Client: The target is the 3-keto-L-gulonate-specific IIB component of a PTS system: MVKVLTACGNGMGSSMVIKMKVENALRQLGVTDIQSASCSVGEAKGLASGYDIVVASNHLIHELDGRTKGHLVGLDNLMDDNEIKTKLQAVL

The starting antibody Fv is: VH: EVQLVQSGAEVKKPGASVKVSCKASGYIDTYLIVHWVRQAPGQGLEWIGGIIAILGTTKYRQKFQGRVTMTADTSTSTVYMELSSLRSEDTAVYYCARELLVIREEALHDTLDVWGQGTLVTVSS VL: DVQVTQSPSSLSASVGDRVTITCRSSQSLLDDYGGSDLSWYLHKPGKAPQLLIYEVSTRASGVPDRFSGSGSGTDFTLTISSLQPEDFATYYCMQLYEDIFTFGQGTKVEIK

Predicted complex (target, then binder):
């Protein structure tokens, strides 16, 4: 099971669509057992330790340094499916 | 160049239901997100809720929870809002609006940029 | 629920006037990026609302330079630097917090 946290913004697009893109990328990479959640970056500072992978924008990913034993994945474009897949592949 | 076209005006009696459609046309992202906002006579704008069309995921303002249902038909790029147990206070113009996801300085922001023309729903005995 | 209060509820002005409308949120809208999801709309009877400003100060496409937005935290302002005949309308601020959109009660700008 892969536990992934997506740390993003306030709207349905920024909280749900990005989470779904991350899940889809993991499935395309052969991960069949996924536990997925989304939150703000501020919330992620407290939640990150419970996850194997934490995804956020590169602008804010440094605020999560040392908060998880797993992987921090910083994205330049959270809507770019190819970037998401490539960067997730690098940590699997 | 996205356009939202809504269904026509409705007249309903108290206790009935109304279902309003909102069809998106033009270039539509895979993740069409539509919200519903109403304006009763002499009142301001009131957000009702929203739906992510491809997922069917909904969020409703608490006031409407239990009376509103939003659905989508992705094959036609159409979103529906159904409001049940209608009262005279539900008389309003109902608008659909698209949520635009904007990336600025690597931050995600959301706004309602494209609006439908509005649908008048009149609830009278 | 976050509540949003506009002032004034109405005002009378002449073409060429500077108009200022304020919007106050019941709690801070400051996000992790130092910004806020706060938008401004223009609404005329019989027409759909029109987006003017999003993210506090960013003008939507096609919106004239006379419209500007400012503010931070709980207090936000829409300014019309030189009112034009087409600007007589009702203006709404709208905030987004935890997937919930909330509108202010509106400010009607009328011709003097």
């Amino acid at each position: 099971m892969v536990k992934v946290l997506t740390a993003c913004g306030n709207g349905m697009g920024s909280s749900m669509v990005i989470k779904m893109k991350v899940e889809n990328a993991l499935r395309q990479l052969g991960v069949t057992d996924i536990q997925s959640a989304s939150c703000s970056v501020g919330e992620a500072k407290g939640l990150a330790s419970g996850y194997d992978i934490v995804v956020a924008s590169n602008h804010l990913i440094h605020e999560l340094d040392g908060r998880t034993k797993g992987h921090l994945v910083g994205l330049d474009n959270l809507m770019d499916d190819n970037e998401i897949k490539t960067k997730l592949q690098a940590v699997l | 160049e996205v356009q939202l076209v809504q269904s026509g005006a409705e007249v309903k009696k108290p206790g009935a239901s109304v279902k309003v459609s909102c069809k998106a046309s033009g270039y539509i992202d895979t993740y069409l997100i539509v919200h519903w906002v109403r304006q009763a006579p002499g009142q301001g704008l009131e957000w009702i809720g929203g739906i992510i069309a491809i997922l069917g995921t909904t969020k409703y303002r608490q006031k409407f929870q239990g009376r509103v249902t939003m659905t989508a038909d992705t094959s036609t790029s159409t979103v529906y809002m159904e409001l049940s147990s209608l009262r005279s206070e539900d008389t309003a113009v109902y608008y659909c609006a698209r949520e635009l996801l904007v990336i600025r300085e690597e931050a995600l922001h959301d706004t309602l940029d494209v609006w439908g023309q509005g649908t008048l729903v009149t609830v009278s005995s | 629920d976050v509540q949003v209060t506009q002032s004034p509820s109405s005002l009378s002005a002449s073409v060429g006037d500077r108009v200022t409308i304020t919007c106050r949120s019941s709690q801070s809208l400051l996000d992790d990026y130092g910004g806020s999801d706060l938008s401004w709309y223009l609404h005329k009877p019989g027409k759909a609302p029109q987006l003017l400003i999003y993210e506090v100060s960013t003008r939507a496409s096609g919106v004239p330079d006379r419209f500007s937005g400012s503010g931070s935290g709980t207090d936000f302002t829409l300014t019309i630097s030189s009112l034009q005949p087409e600007d007589f309308a009702t203006y709404y601020c709208m905030q987004l917090y935890e997937d919930i959109f909330t509108f202010g009660q509106g400010t009607k700008v009328e011709i003097k």

Where do they meet?

Consultant: The site centres on target Asn10 and Gly11 and the following helix, from Met12 to Met20. Several VH side chains surround Met12, while acidic antibody residues hydrogen-bond to the nearby backbone. All structures and outcomes here are computed, not measured. Antibody residues carry VH or VL, unlabelled ones are the target's, and numbering is sequential along each chain.

Client: With the starting design as the reference, what does VH E99Y do?

Consultant: It underperforms in silico. VH Glu99, in CDR-H3, hydrogen-bonds to the backbone of Met12 and Gly13. A bulky ring probably cannot stand in for that carboxylate, though the variant has no reliable pose to confirm this.

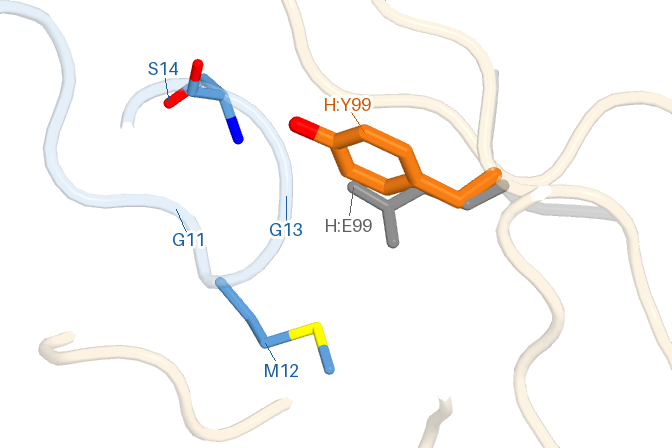
VH E99Y is shown with the old side chain gray, the new one orange, and target Gly11 to Ser14 blue. In every panel, a dashed line is a polar contact in that particular model; only those that persist from model to model count as bonds in the text.

Client: What about VH I33L and G50P with VL Y33V?

Consultant: The trio underperforms in silico. In the reference, VH Ile33 rests against Met12, VH Gly50 grazes it, and VL Tyr33 meets Leu60. Proline might distort CDR-H2, but the variant's placement is uncertain and no replacement can be singled out.

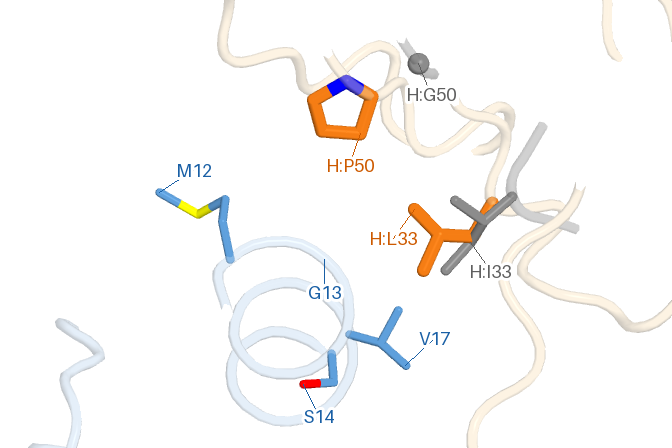
VH I33L and G50P are shown with target Met12, Gly13, Ser14 and Val17.

Client: And VH T57F with VL D99Y?

Consultant: This pair outperforms in silico and becomes the reference. VH Phe57, in CDR-H2, covers Met12 as well as the Met16 that threonine reaches. VL Tyr99, in CDR-L3, keeps aspartate's hydrogen bonds to Asn10 and Ser15, drops the one to Met12, and adds packing against Gly11 and Ser15. Either ring may help by burying more surface.

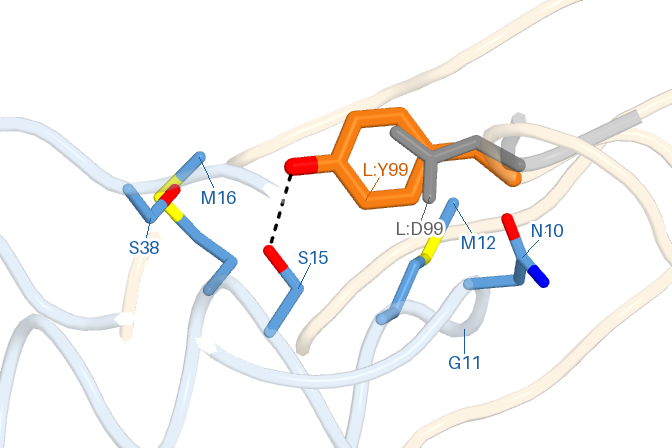
VL D99Y appears with target Asn10, Gly11, Met12 and Ser15.

Client: How do VH L55V and L101K fare with VL D32Y?

Consultant: They underperform in silico. VH Val55 still meets Met20, but VH Lys101 gives up leucine's packing against Ser14 and Met79. VL Tyr32 lies against Glu63, without aspartate's hydrogen bonds to the backbone of Val41 and Gly42. Either loss could matter.

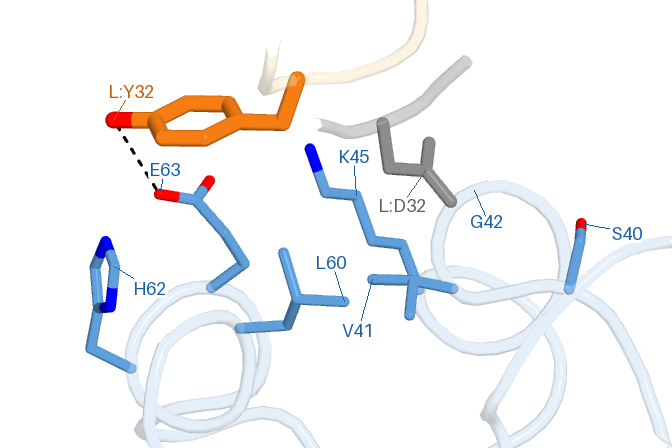
VL D32Y is shown with target Val41, Gly42, Leu60 and Glu63.

Client: What happens with VL E98G and Y99D?

Consultant: In silico, the pair underperforms. Glycine removes a negative charge near Glu43, but also loses a backbone hydrogen bond to Asn10. Aspartate forfeits the ring's packing against Gly11 and Ser15. Those losses seem to outweigh any relief of repulsion.

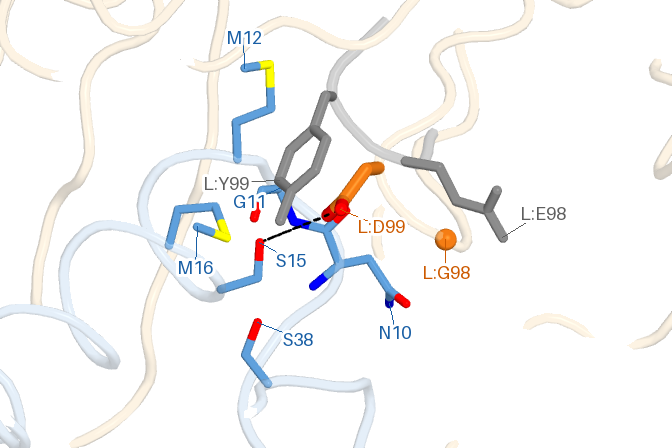
VL E98G and Y99D appear with target Asn10, Gly11, Met12 and Ser15.

Client: And VL Y33F with VL Y99G?

Consultant: That round underperforms in silico. VL Phe33 keeps Leu60 and trades His59 for Val41 and Glu63. VL Gly99 retains only the backbone bond to Asn10, so its missing side chain is a plausible cause, though not an isolated one.

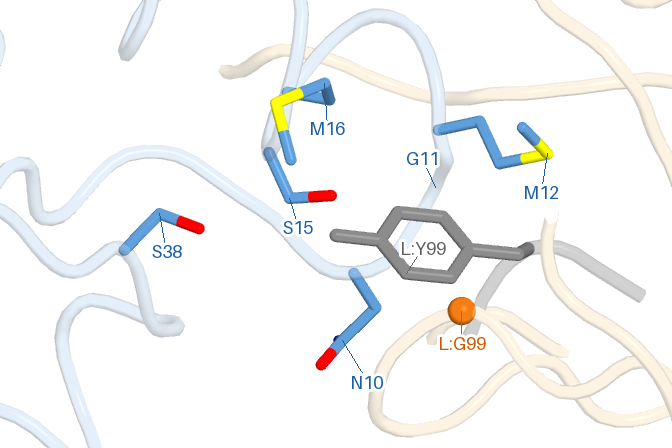
VL Y99G is shown with target Asn10, Gly11, Met12 and Ser15.

Client: What of VH L55Y with VL D32R?

Consultant: It ties in silico, so the reference stands. VH Tyr55 meets Met20 as leucine does. VL Arg32 loses aspartate's hydrogen bonds and only brushes Val41, while a new bond from VH Tyr31 to Lys21 may compensate.

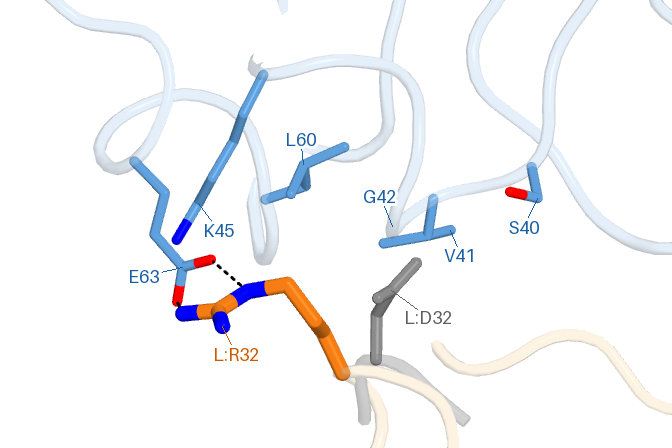
VL D32R appears with target Val41, Gly42 and Leu60.

Client: What does VL Y99M do alone?

Consultant: It performs about equally in silico and is not kept. Methionine preserves the Asn10 backbone bond and the packing against Gly11 and Met12, exchanging Ser15 for Met16. Tyrosine's ring and hydroxyl therefore look dispensable.

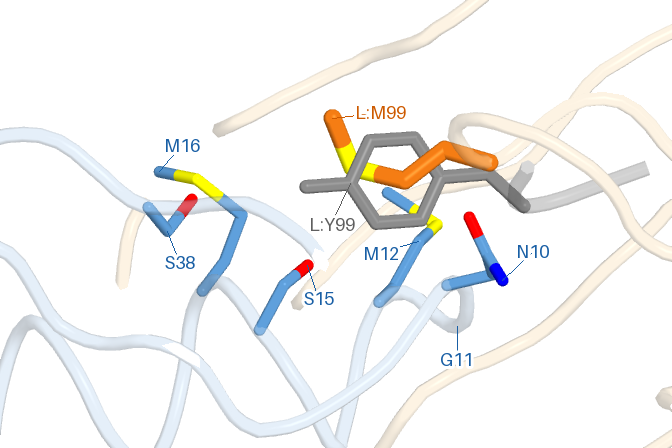
VL Y99M is shown with target Gly11, Met12, Ser15 and Met16.

Client: How about VH I51Q, F57Y and L101I?

Consultant: They come out level in silico, leaving the reference unchanged. VH position 51 stays marginal to Met12, VH Tyr57 covers the same methionines, and VH Ile101 keeps Met79 while swapping Ser14 for Gly13. The packing chemistry changes little.

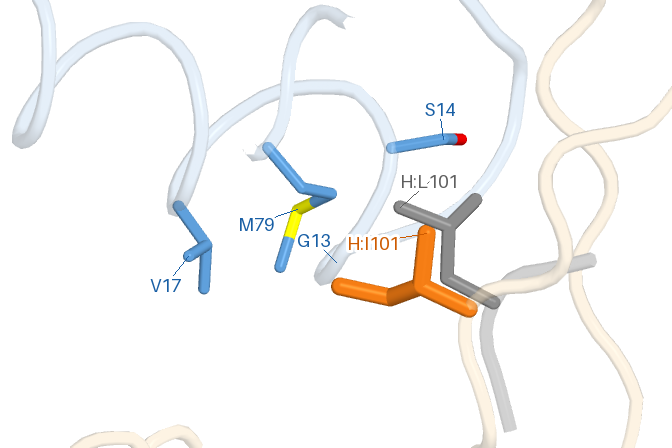
VH L101I appears with target Gly13, Ser14 and Met79.

Client: And VH K59R?

Consultant: It matches the reference in silico and is not adopted. Arginine lies against Met12, which lysine only skims, but the added contact brings no evident predicted benefit.

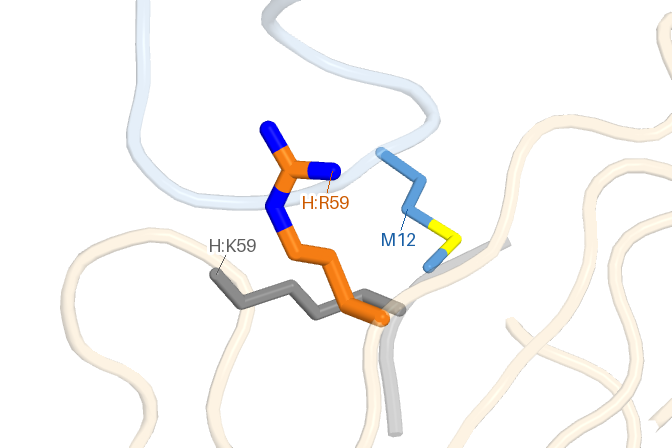
VH K59R is shown with target Met12.

Client: What comes of VH F57T and E105G with VL Y99M?

Consultant: Together they outperform in silico, and all three enter the reference. The pose shifts: VH Thr57 largely lets go of the methionines, VH Tyr31 and VH Leu55 move onto Met16, and VH Lys59 meets Met12. VL Met99 keeps the Asn10 bond and Gly11 packing.

VH position 105 has no persistent target contact before or after, though glycine could alter CDR-H3's flexibility and removes a charge. Since VL Y99M alone is neutral, the gain presumably needs at least one VH replacement, but the contacts do not say which.

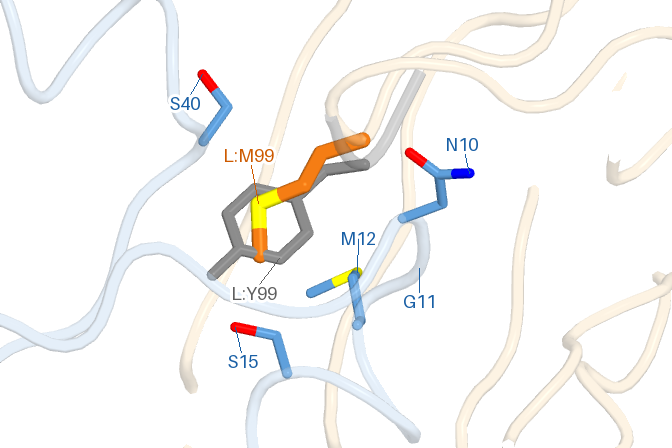
VL Y99M appears with target Asn10, Gly11, Met12 and Ser15, with the old binder laid onto the new pose.

Client: What does VH I33V do?

Consultant: It outperforms in silico and is carried forward. The shorter CDR-H1 side chain eases away from Met12, and VH Glu99 loses its contacts there too. Meanwhile, VH Asp110 gains a hydrogen bond to the Gly11 backbone and VL Asp31 gains one to Asn10. Less bulk may let the antibody settle against that loop.

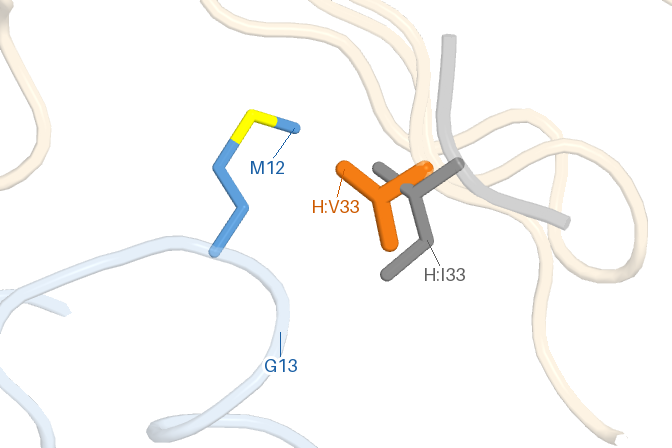
VH I33V is shown with target Met12 and Gly13.

Client: And VL L96K?

Consultant: Lysine underperforms in silico. VL Leu96 sits against Asn10 and Gly11, whereas lysine hardly reaches Gly11, and the bond from VL Asp31 to Asn10 disappears. This CDR-L3 position seems to suit a nonpolar side chain better than a charge.

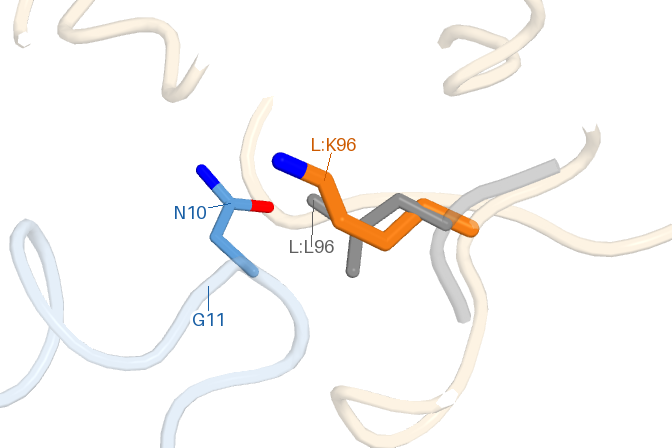
VL L96K appears with target Asn10 and Gly11.

Client: What about VH G50L with VL D31K?

Consultant: That pair underperforms by a wide margin in silico. Lysine removes the carboxylate that bonds to Asn10, and leucine adds bulk near Met12. Either could disrupt the fit, but there is no dependable pose to judge from.

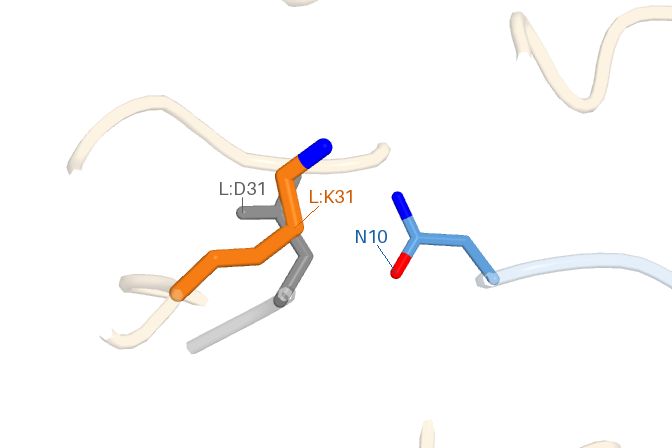
VL D31K is shown with target Asn10, with the variant laid onto the earlier design's pose.

Client: How does VH L55I fare?

Consultant: It makes no clear difference in silico, so leucine stays. Both isomers lie against Met16, which suggests that this hydrophobic contact tolerates either branching pattern.

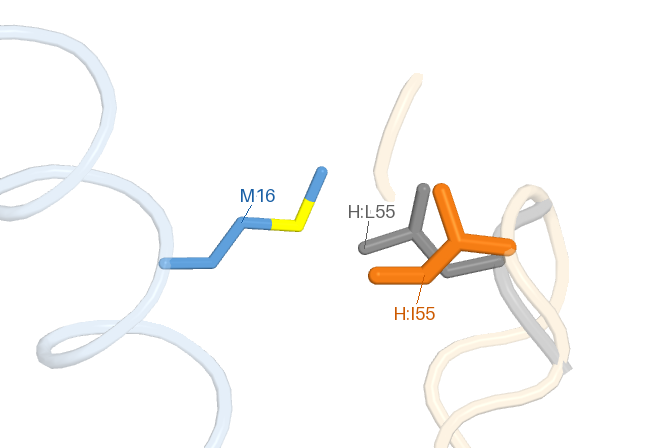
VH L55I appears with target Met16.

Client: And VH Y31N with VH D110N?

Consultant: The combination underperforms in silico. VH Asn31 keeps Met16 but loses Met20. VH Asn110 still bonds to Gly11 and the Ser14 side chain, but no longer to the Ser14 backbone, perhaps because an amide accepts hydrogen bonds less readily than a carboxylate. VL Asp31 also loses its Asn10 bond. The two replacements' effects cannot be separated.

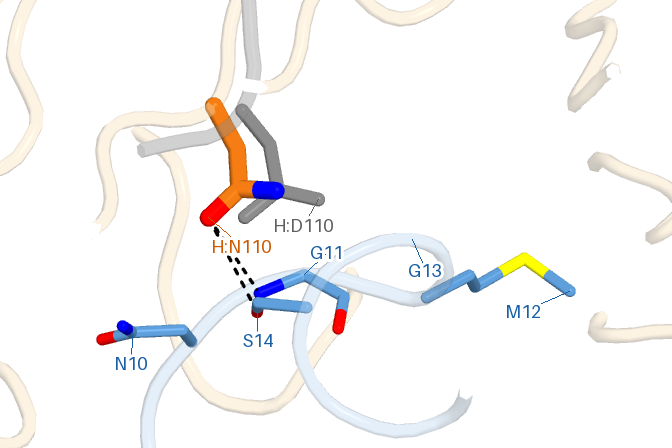
VH D110N is shown with target Asn10, Gly11 and Ser14.

Client: What do VL D32T and M99F do?

Consultant: In silico, they underperform. In the reference, VL Asp32 nestles among Cys8, Gly9, Ser57 and Leu78. Threonine keeps only Gly9 of that packing and loses hydrogen bonds to Gly9 and His59, while gaining one to Asn10 as VL Asp31 loses its own. VL Phe99 adds packing against Asn10 and Met12, but whether that helps or crowds the loop is unclear.

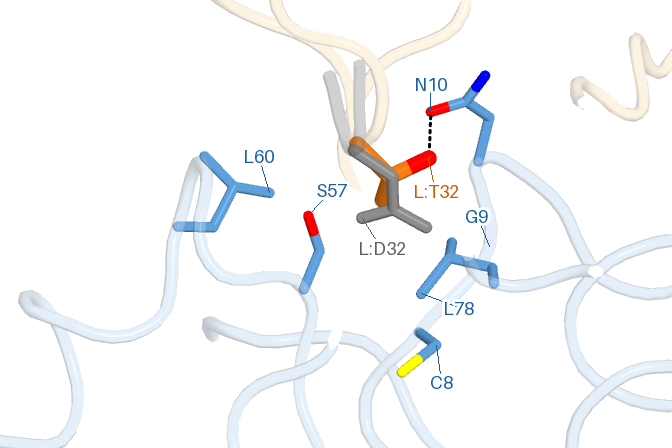
VL D32T appears with target Cys8, Gly9, Asn10, Ser57 and Leu78.

Client: Which design comes out best overall?

Consultant: The one carrying VH I33V, VH E105G and VL D99M relative to the start. It far outperforms the starting design in silico, with a confidently predicted interface: VH: EVQLVQSGAEVKKPGASVKVSCKASGYIDTYLVVHWVRQAPGQGLEWIGGIIAILGTTKYRQKFQGRVTMTADTSTSTVYMELSSLRSEDTAVYYCARELLVIRGEALHDTLDVWGQGTLVTVSS VL: DVQVTQSPSSLSASVGDRVTITCRSSQSLLDDYGGSDLSWYLHKPGKAPQLLIYEVSTRASGVPDRFSGSGSGTDFTLTISSLQPEDFATYYCMQLYEMIFTFGQGTKVEIK

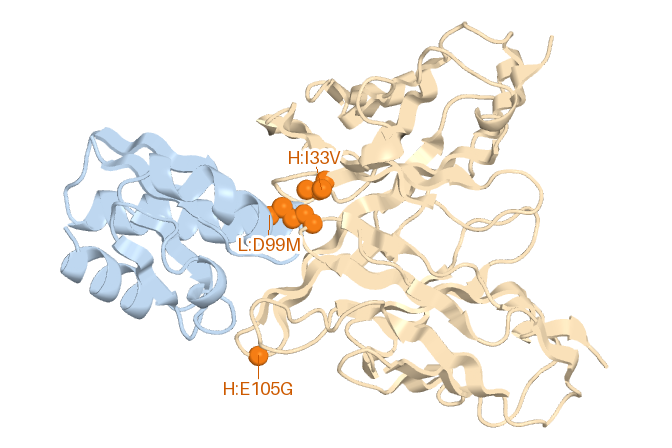
The whole final complex shows the target in pale blue, the binder in pale orange, and side chains differing from the start as orange spheres.

Client: So what does this target want from a binder?

Consultant: The predictions favor acidic hydrogen-bond acceptors along Gly9 to Ser14: VH Glu99, VH Asp110, VL Asp31 and VL Asp32. They favor nonpolar packing beside Gly11 from VL Leu96 and VL Met99, with tyrosine comparable to methionine in the earlier pose. VH Tyr31, His35, Ile52 and Leu55 supply aromatic and aliphatic cover for the target's methionines, and valine is preferred over isoleucine at VH position 33.

They disfavor tyrosine at VH position 99 and lysine at VL position 96. Combined replacements also caution, less directly, against enlarging VH Gly50, shrinking VL position 99, or removing the aspartates around the Asn10 loop.